Q: The target is the co-chaperone protein HscB from Buchnera aphidicola subsp. Acyrthosiphon pisum.

Target sequence: MNYFTLFDLPRKFNIDKKLLSQNFYKLQLKFHPDLFINDSESKKKIILEKSIQINKGYKTLKNFLNRAIYFLCLNGYEVKKETLLLKNNDFLIRYFSLYEQLDNLKENNFNKKELNNLEQIIQKKIIYCKKKIELEFEKTRYKKVIKIISELLFFEKIKDVLKKEYNIYLSQIN

Starting minibinder sequence: MSQLEKEQDELIKEINEVDLKLQNMDDSSSSSSIKIRSKIFKELISLFRQLKKVIEQIEEAKKKQQ

Co-folded model of the target and the binder:
């Protein structure tokens, strides 16, 4: 009844992504709507619902953050946006430092070296959060995972802001 | 101290609102849309700068109480 069972995976946060993809493909072939085109409308509806479930499950388990939230839910921990808005002064100051670097980058017409440096800083923070989430899940420290997820969300957010600001810059120089 | 913490809470709330506004903006490349986005981004930077000052004042007040 859960996505790990659907894809014949161990119920663990750390998954074999190659196995996930292989089992997704097998399920897609088995439940492809075209195989049932001549069946009754009620059977076609059941197959369509199964196909939707397979696609939704794959998208959930493939994405690191969505898989983490889903796995927490399976273990009785609901992740809400309100609980992710933590008042952590040290983190907020470090996070603001990234926005300052982005603002300076915009003022300097996205100097290539500074852009690459900021992208690497943000990516290193994201990688660190993800590694720590994997480790804390293995230790079943679910409350700690939730705290790290809040930081990961902030870093993913500024990564997206940087991407959008750079794309706007590119649109203006052409 | 209580006033500073209230200011911090209000700034965090304001930052979240402005950040959501920035994230929800259309991907329109029109000149006016780009100008609006730029103003929102500068507002966000200004709010973060204000938040940093309030956090520093809170930390300084805590040191004086010890």
């Amino acid at each position: 009844m859960n996505y790990f069972t659907l894809f014949d995976l161990p119920r663990k946060f750390n998954i074999d992504k190659k196995l996930l993809s292989q089992n997704f493909y097998k399920l897609q072939l088995k439940f492809h709507p075209d195989l049932f085109i001549n069946d009754s409308e009620s059977k076609k509806k059941i197959i369509l619902e199964k196909s939707i479930q397979i696609n939704k499950g794959y998208k959930t388990l493939k994405n690191f953050l969505n898989r983490a939230i889903y796995f927490l839910c399976l273990n009785g921990y609901e992740v809400k946006k309100e609980t992710l808005l933590l008042k952590n002064n040290d983190f907020l100051i470090r996070y603001f430092s990234l926005y300052e670097q982005l603002d300076n980058l915009k003022e300097n017409n996205f100097n290539k070296k500074e852009l690459n440096n900021l992208e690497q800083i943000i990516q290193k923070k994201i990688i660190y959060c993800k590694k720590k989430i994997e480790l804390e899940f293995e230790k079943t420290r679910y409350k700690k995972v939730i705290k790290i997820i809040s930081e990961l969300l902030f870093f993913e957010k500024i990564k997206d802001v940087l991407k959008k600001e750079y794309n706007i810059y590119l649109s203006q120089i052409n | 101290m209580s006033q500073l913490e209230k200011e911090q809470d209000e700034l965090i709330k304001e930052i979240n609102e402005v950040d959501l506004k920035l994230q929800n903006m259309d991907d329109s490349s029109s000149s006016s849309s780009i100008k609006i986005r730029s103003k929102i981004f500068k507002e966000l930077i200004s709010l973060f700068r204000q938040l940093k000052k309030v956090i520093e004042q809170i930390e300084e007040a805590k040191k004086k109480q010890q």

A: All structures and outcomes here are computed predictions, with no experimental confirmation.

Q: The first mutant is D27->E/S29->G, in the binder's loop. True or false: it and the starting design are predicted to bind about equally?

A: False; the mutant is predicted to bind slightly better, and it becomes the parent sequence. Binder D27 only grazes target K164, whereas the longer E27 lies against it and forms a salt bridge. Binder Q23 loses its backbone hydrogen bond to that lysine, and position 29 has no lasting contact before or after. Glutamate's reach may help, but neither mutation can be credited alone.

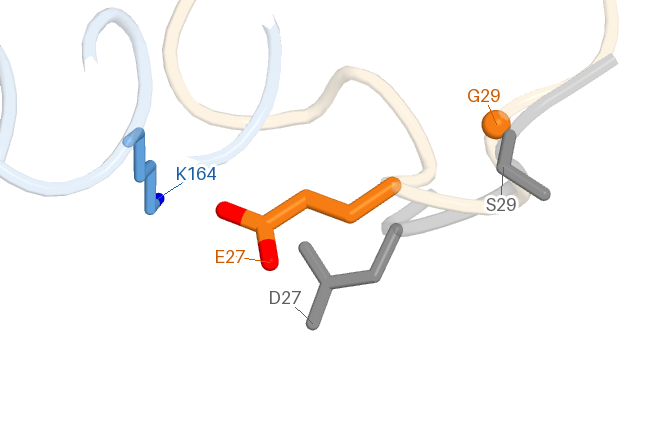
D27->E/S29->G near target K164, with old side chains in gray, new ones in orange and target residues in blue. Throughout, dashed lines are the polar contacts of just the one model drawn; the discussion ignores those that don't recur across predictions.

Q: Is D19->E, in helix 1, an improvement over the parent sequence?

A: Yes, a predicted improvement, and it is carried forward. Binder D19 already rests against target K157 and forms a salt bridge with it. E19 keeps both interactions and also meets target Y95 and Y99, hydrogen bonding to each. The extra methylene probably lets the carboxylate reach the tyrosine hydroxyls without leaving the lysine. Nearby, binder N16 gains a hydrogen bond to target K157, and binder Q23 recovers its backbone bond to target K164.

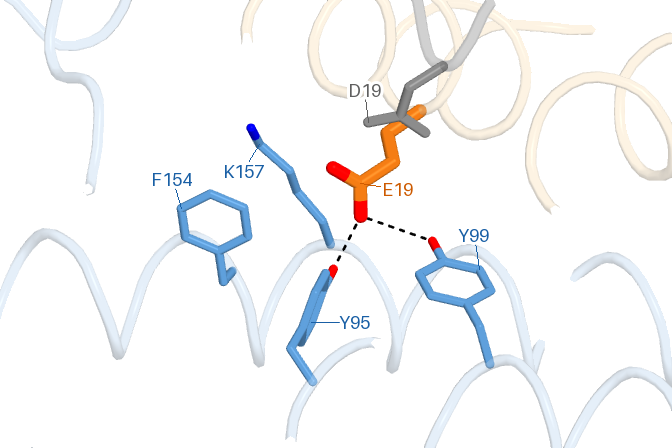
D19->E with target Y95, Y99, F154 and K157.

Q: Suppose someone swaps in N24->M, at the end of helix 1. Would that be an upgrade?

A: No, more of a wash in the predictions, so the parent sequence stays. Binder N24 only brushes target K164, and M24 has no persistent contact. A hydrophobic side chain presumably offers little without a surface to cover.

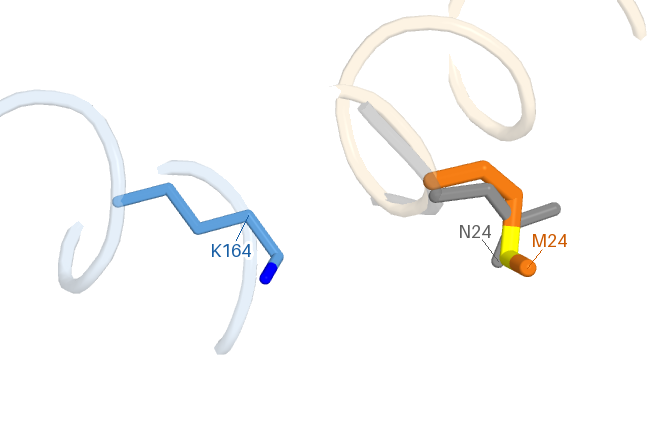
N24->M with target K164.

Q: Take Q3->P/I45->L, in helices 1 and 2 respectively. True or false: its predicted binding about equals the parent sequence's?

A: True, the predictions are about equal, and neither mutation is kept. Binder position 3 makes no sustained contact either way, while L45 sits against target Y99 and D103 just as I45 does. Leucine, similar in size and hydrophobicity, seems to do the same job.

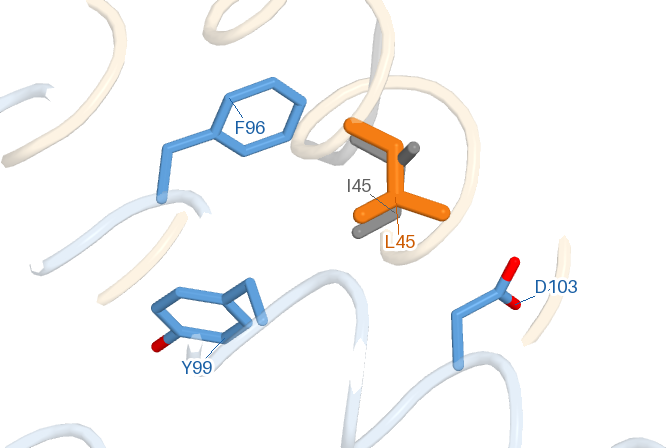
I45->L with target F96, Y99 and D103.

Q: Does Q23->I, in helix 1, improve on the parent sequence?

A: Yes, a slight predicted improvement, and it joins the parent sequence. Binder Q23 lies against target K157 and D160, hydrogen bonding to the latter. I23 gives up that bond but still touches both, keeps the backbone bond to target K164 and adds target V161. Covering this hydrophobic valine plausibly outweighs the lost polar interaction. Target K164 also gains a backbone hydrogen bond with binder M25 and a salt bridge with binder E27, a pairing that comes and goes between models.

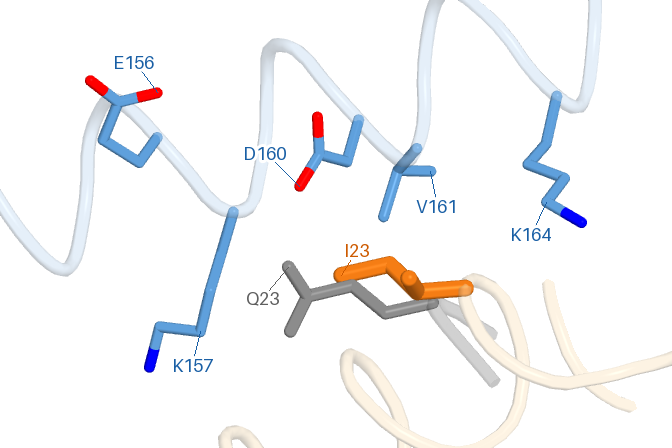
Q23->I with target K157, D160, V161 and K164.

Q: Suppose I34->V goes into helix 2. Is that an upgrade?

A: No, predicted binding hardly moves, and I34 stays. The binder's isoleucine touches target I168 and Q172, while the smaller valine reaches only Q172. This position's contact with target I168 therefore looks dispensable.

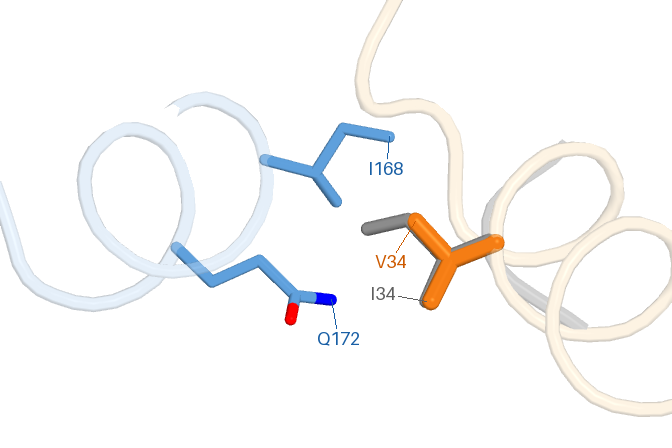
I34->V with target I168 and Q172.

Q: Here is a claim: F48->L, in helix 2, is predicted to bind about as well as the parent sequence. True or false?

A: True, about equally in the predictions, so F48 stays. The binder's ring spans target Y95, F96 and Y99, and leucine retains F96 and Y99. Binder E19 also loses its salt bridge to target K157. A smaller hydrophobic side chain apparently suffices on this aromatic patch.

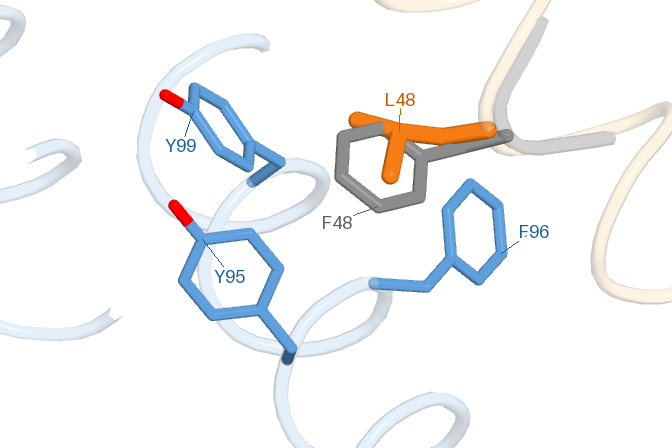
F48->L with target Y95, F96 and Y99.

Q: Is R49->I, in helix 2, an improvement?

A: No, it is predicted to be on par, and it is not kept. Both binder side chains lean against target F96. Arginine's hydrocarbon stem may already supply the nonpolar surface that isoleucine offers.

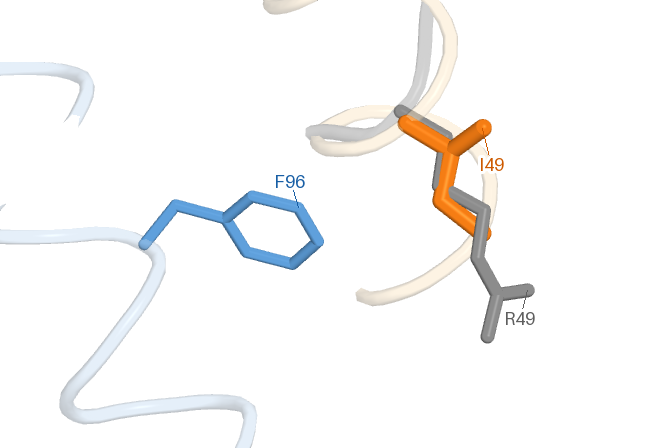
R49->I with target F96.

Q: Would swapping S30->D into the loop be an upgrade?

A: No, the computed result is a wash, and S30 stays. Neither serine nor aspartate holds a contact with the target, so the new charge has no evident partner there. Binder E27 settles against target N167 and I168, without apparent benefit.

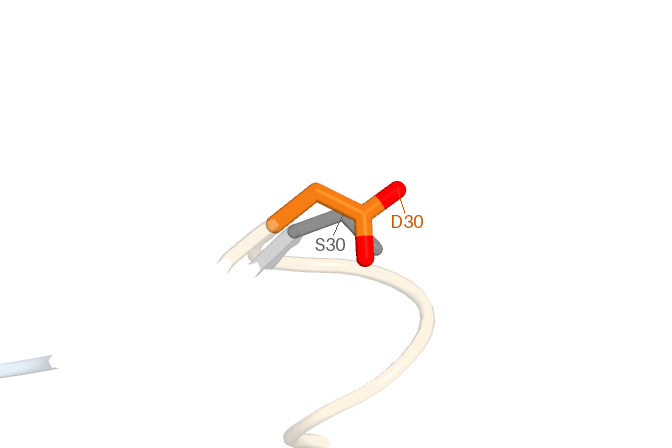
S30->D, with no target residue close enough to be drawn.

Q: True or false: the loop mutant E27->W and the parent sequence are expected to bind about equally?

A: True, they are modelled as about equal, and E27 remains. Binder E27 has a salt bridge to target K164 and a hydrogen bond to target N167. Tryptophan instead spreads across target K164, E165 and I168, and binder R37 loses its salt bridge to target E165. Broader surface contact may compensate for the lost polar interactions.

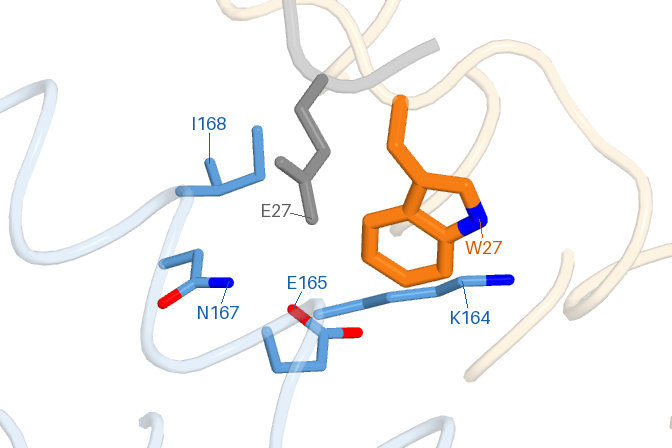
E27->W with target K164, E165, N167 and I168.

Q: Is F41->Y, in helix 2, an improvement over the parent sequence?

A: No, predicted binding is on par, so F41 stays. The binder's phenylalanine nestles among target Y99, L102, D103, K106 and E165. Tyrosine keeps the packing with L102, K106 and E165 and hydrogen bonds to the backbone of target D103, but loses target Y99. The new bond seems to be traded for packing.

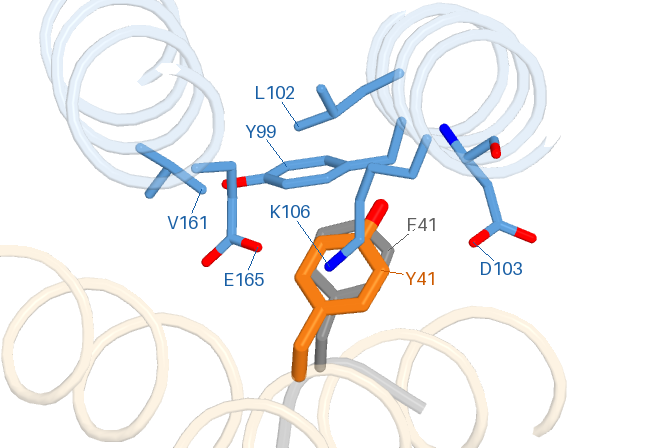
F41->Y with target Y99, L102, D103, K106 and E165.

Q: Suppose someone makes D9->E/L51->N, in helices 1 and 2 respectively. Would that be an upgrade?

A: No, a predicted wash, and neither is carried forward. Binder D9 has a salt bridge to target K87, whereas E9 rests against target L86. Binder L51 lies against target L92, which the polar N51 scarcely reaches. These lost interactions may be minor, though the paired mutations could mask each other.

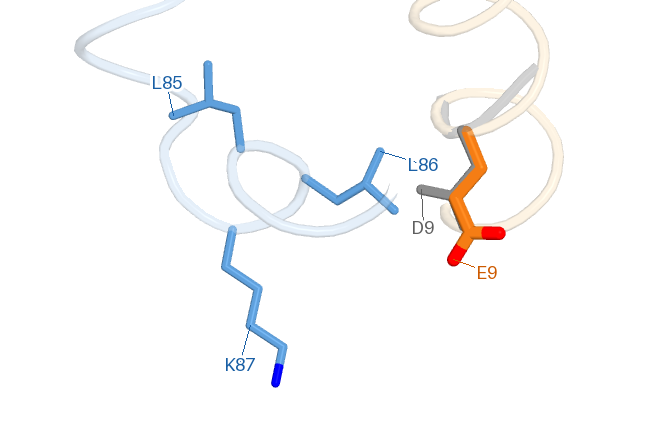
D9->E with target L85, L86 and K87.

Q: Now take I45->L alone, in helix 2. True or false: it about matches the parent sequence in predicted binding?

A: True, the two are predicted to bind about equally, and I45 stays. Either binder residue contacts target Y99 and D103. With no accompanying mutation, this suggests more directly that the site tolerates either branching pattern.

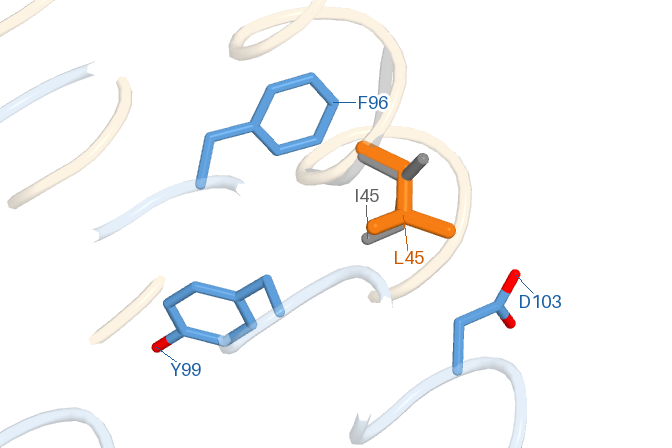
I45->L with target F96, Y99 and D103.

Q: Does R37->W, in helix 2, improve on the parent sequence?

A: No, it is a slight step backward in predicted binding, so R37 stays. Binder R37 forms a salt bridge with target E165 and touches target I168. Tryptophan lies against target K164, E165 and I168 but cannot pair charges. Binder E27 also loses its salt bridge to target K164, and binder I45 its contact with target D103. The lost bridges may contribute, yet E27->W loses both without a penalty, so they do not fully explain the result.

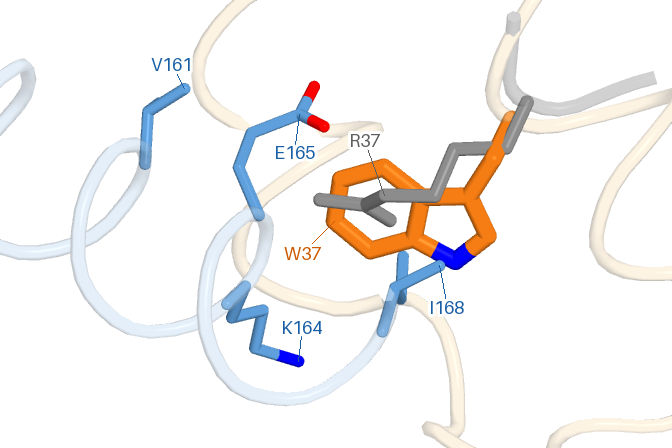
R37->W with target V161, K164, E165 and I168.

Q: Suppose L51->N goes into helix 2 by itself. Is that an upgrade?

A: No, the prediction is essentially unchanged, and L51 stays. Asparagine again only skims target L92, where leucine makes full contact. Binder K52 loses target I93 and binder I55 loses target L92, while binder I45 gains target F96. The interface seems to tolerate looser packing at this end.

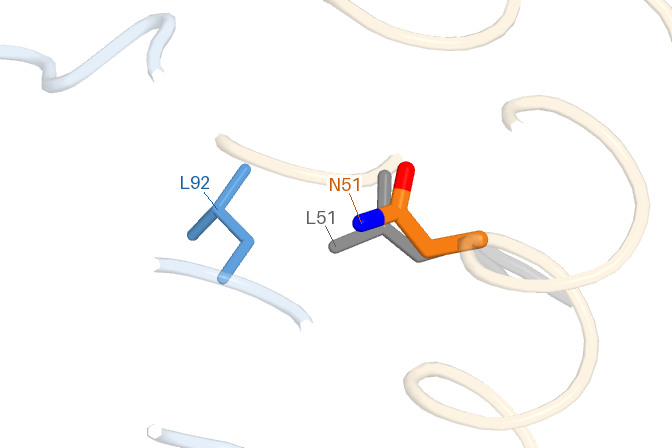
L51->N with target L92.

Q: The claim for N16->Q, in helix 1, is that predicted binding about equals the parent sequence's. True or false?

A: True, about equal as computed, and N16 is retained. Binder N16 hydrogen bonds to target K157, whereas the longer Q16 lies against target F154. Target K157 also loses its salt bridge with binder E19 and gains contact with binder L20. The rearrangement appears to balance out.

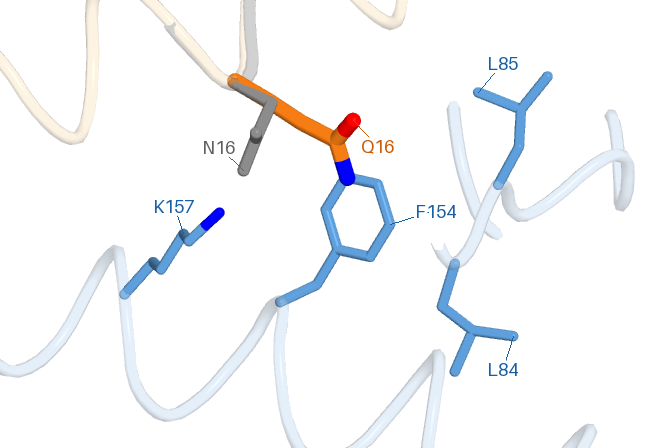
N16->Q with target L84, L85, F154 and K157.

Q: Is K42->Q, in helix 2, an improvement?

A: No, it is modelled as on par and is not adopted. Binder K42 has no lasting target contact in the parent sequence, while Q42 hydrogen bonds to target D103. Such a bond may yield little because both groups could otherwise bond with water.

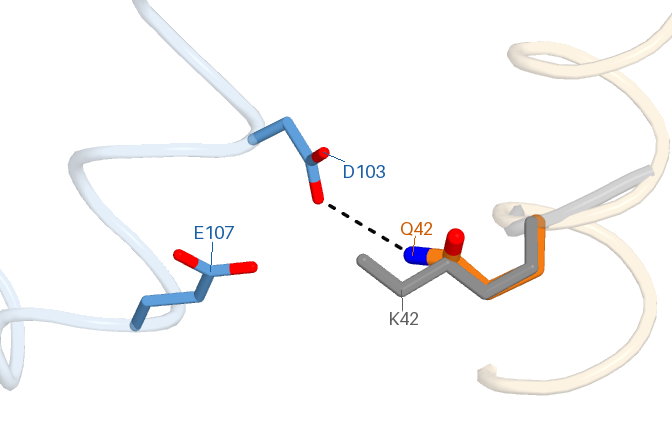
K42->Q with target D103 and E107.

Q: Would Q8->W/R49->L, in helices 1 and 2 respectively, be an upgrade?

A: No, more of a wash by prediction, and neither is kept. Binder W8 preserves Q8's hydrogen bond to target N89 and adds contact with target L86, K87 and L92. Binder L49 touches target F96, as R49 does. Losses elsewhere, including binder I55's contact with target L92, may offset the added surface.

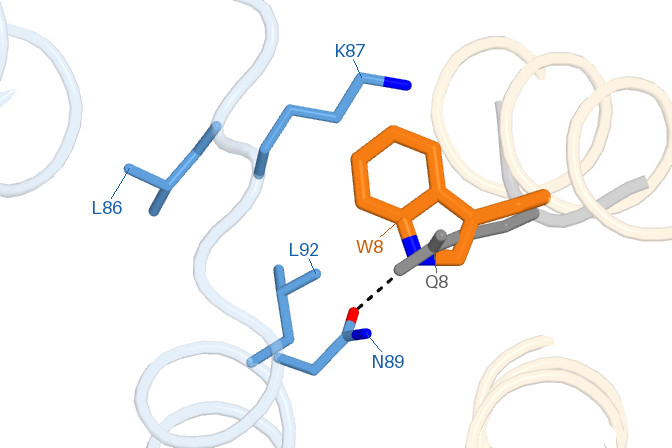
Q8->W with target L86, K87, N89 and L92.

Q: True or false: D9->F, in helix 1, is expected to bind about as well as the parent sequence?

A: True, predicted binding is about the same, and D9 stays. The binder loses its salt bridge to target K87, and F9 merely brushes target E82 and L85. Binder Q8 and I12 move into contact with target K87, which may compensate, or the bridge may simply matter little.

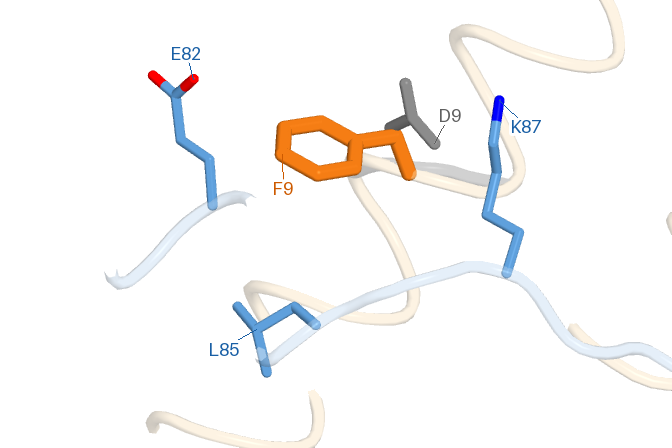
D9->F with target E82, L85 and K87.

Q: Which design comes out best overall?

A: The one carrying D19->E/Q23->I/D27->E/S29->G. It is predicted to bind far better than the starting design, and its interface is modelled with confidence.

Final sequence: MSQLEKEQDELIKEINEVELKLINMDESGSSSSIKIRSKIFKELISLFRQLKKVIEQIEEAKKKQQ

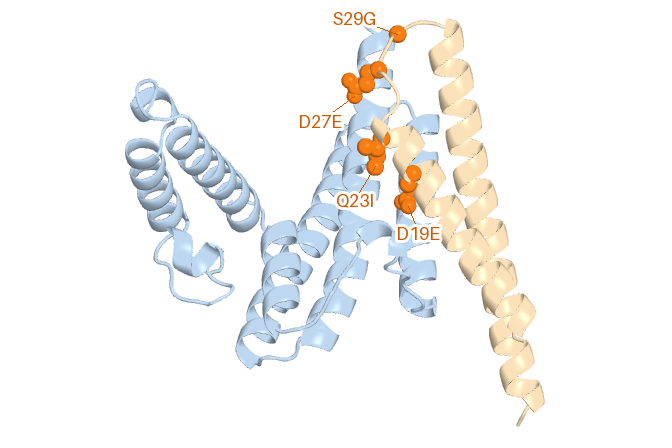
The final complex, with the target in pale blue, the binder in pale orange and side chains that differ from the start as orange spheres.

Q: What does this target want from a binder?

A: The predictions most clearly favor glutamate at binder position 19, long enough to hydrogen bond with target Y95 and Y99 while staying beside target K157. They slightly favor hydrophobic isoleucine at position 23, next to target V161, and the binder's E27/G29 loop pair, with E27 at target K164. Tryptophan serves about as well at 27.

Helix 2 supplies a broad hydrophobic face. Binder F41, L44, I45 and F48 together cover the region around target Y95, F96 and Y99, with tyrosine tolerated at 41 and leucine at 45 or 48. Binder I12, L51 and I55 meet target L92, although position 51 also accepts asparagine.

The predictions favor keeping arginine at binder position 37, opposite target E165, and avoiding tryptophan there. They show no gain from changing binder 24 or 30, which have little or no target contact, or from the added bulk at 8 and 9 or hydrogen bonds at 41 and 42. What they favor is a modest change in reach or hydrophobicity where the binder already faces the target.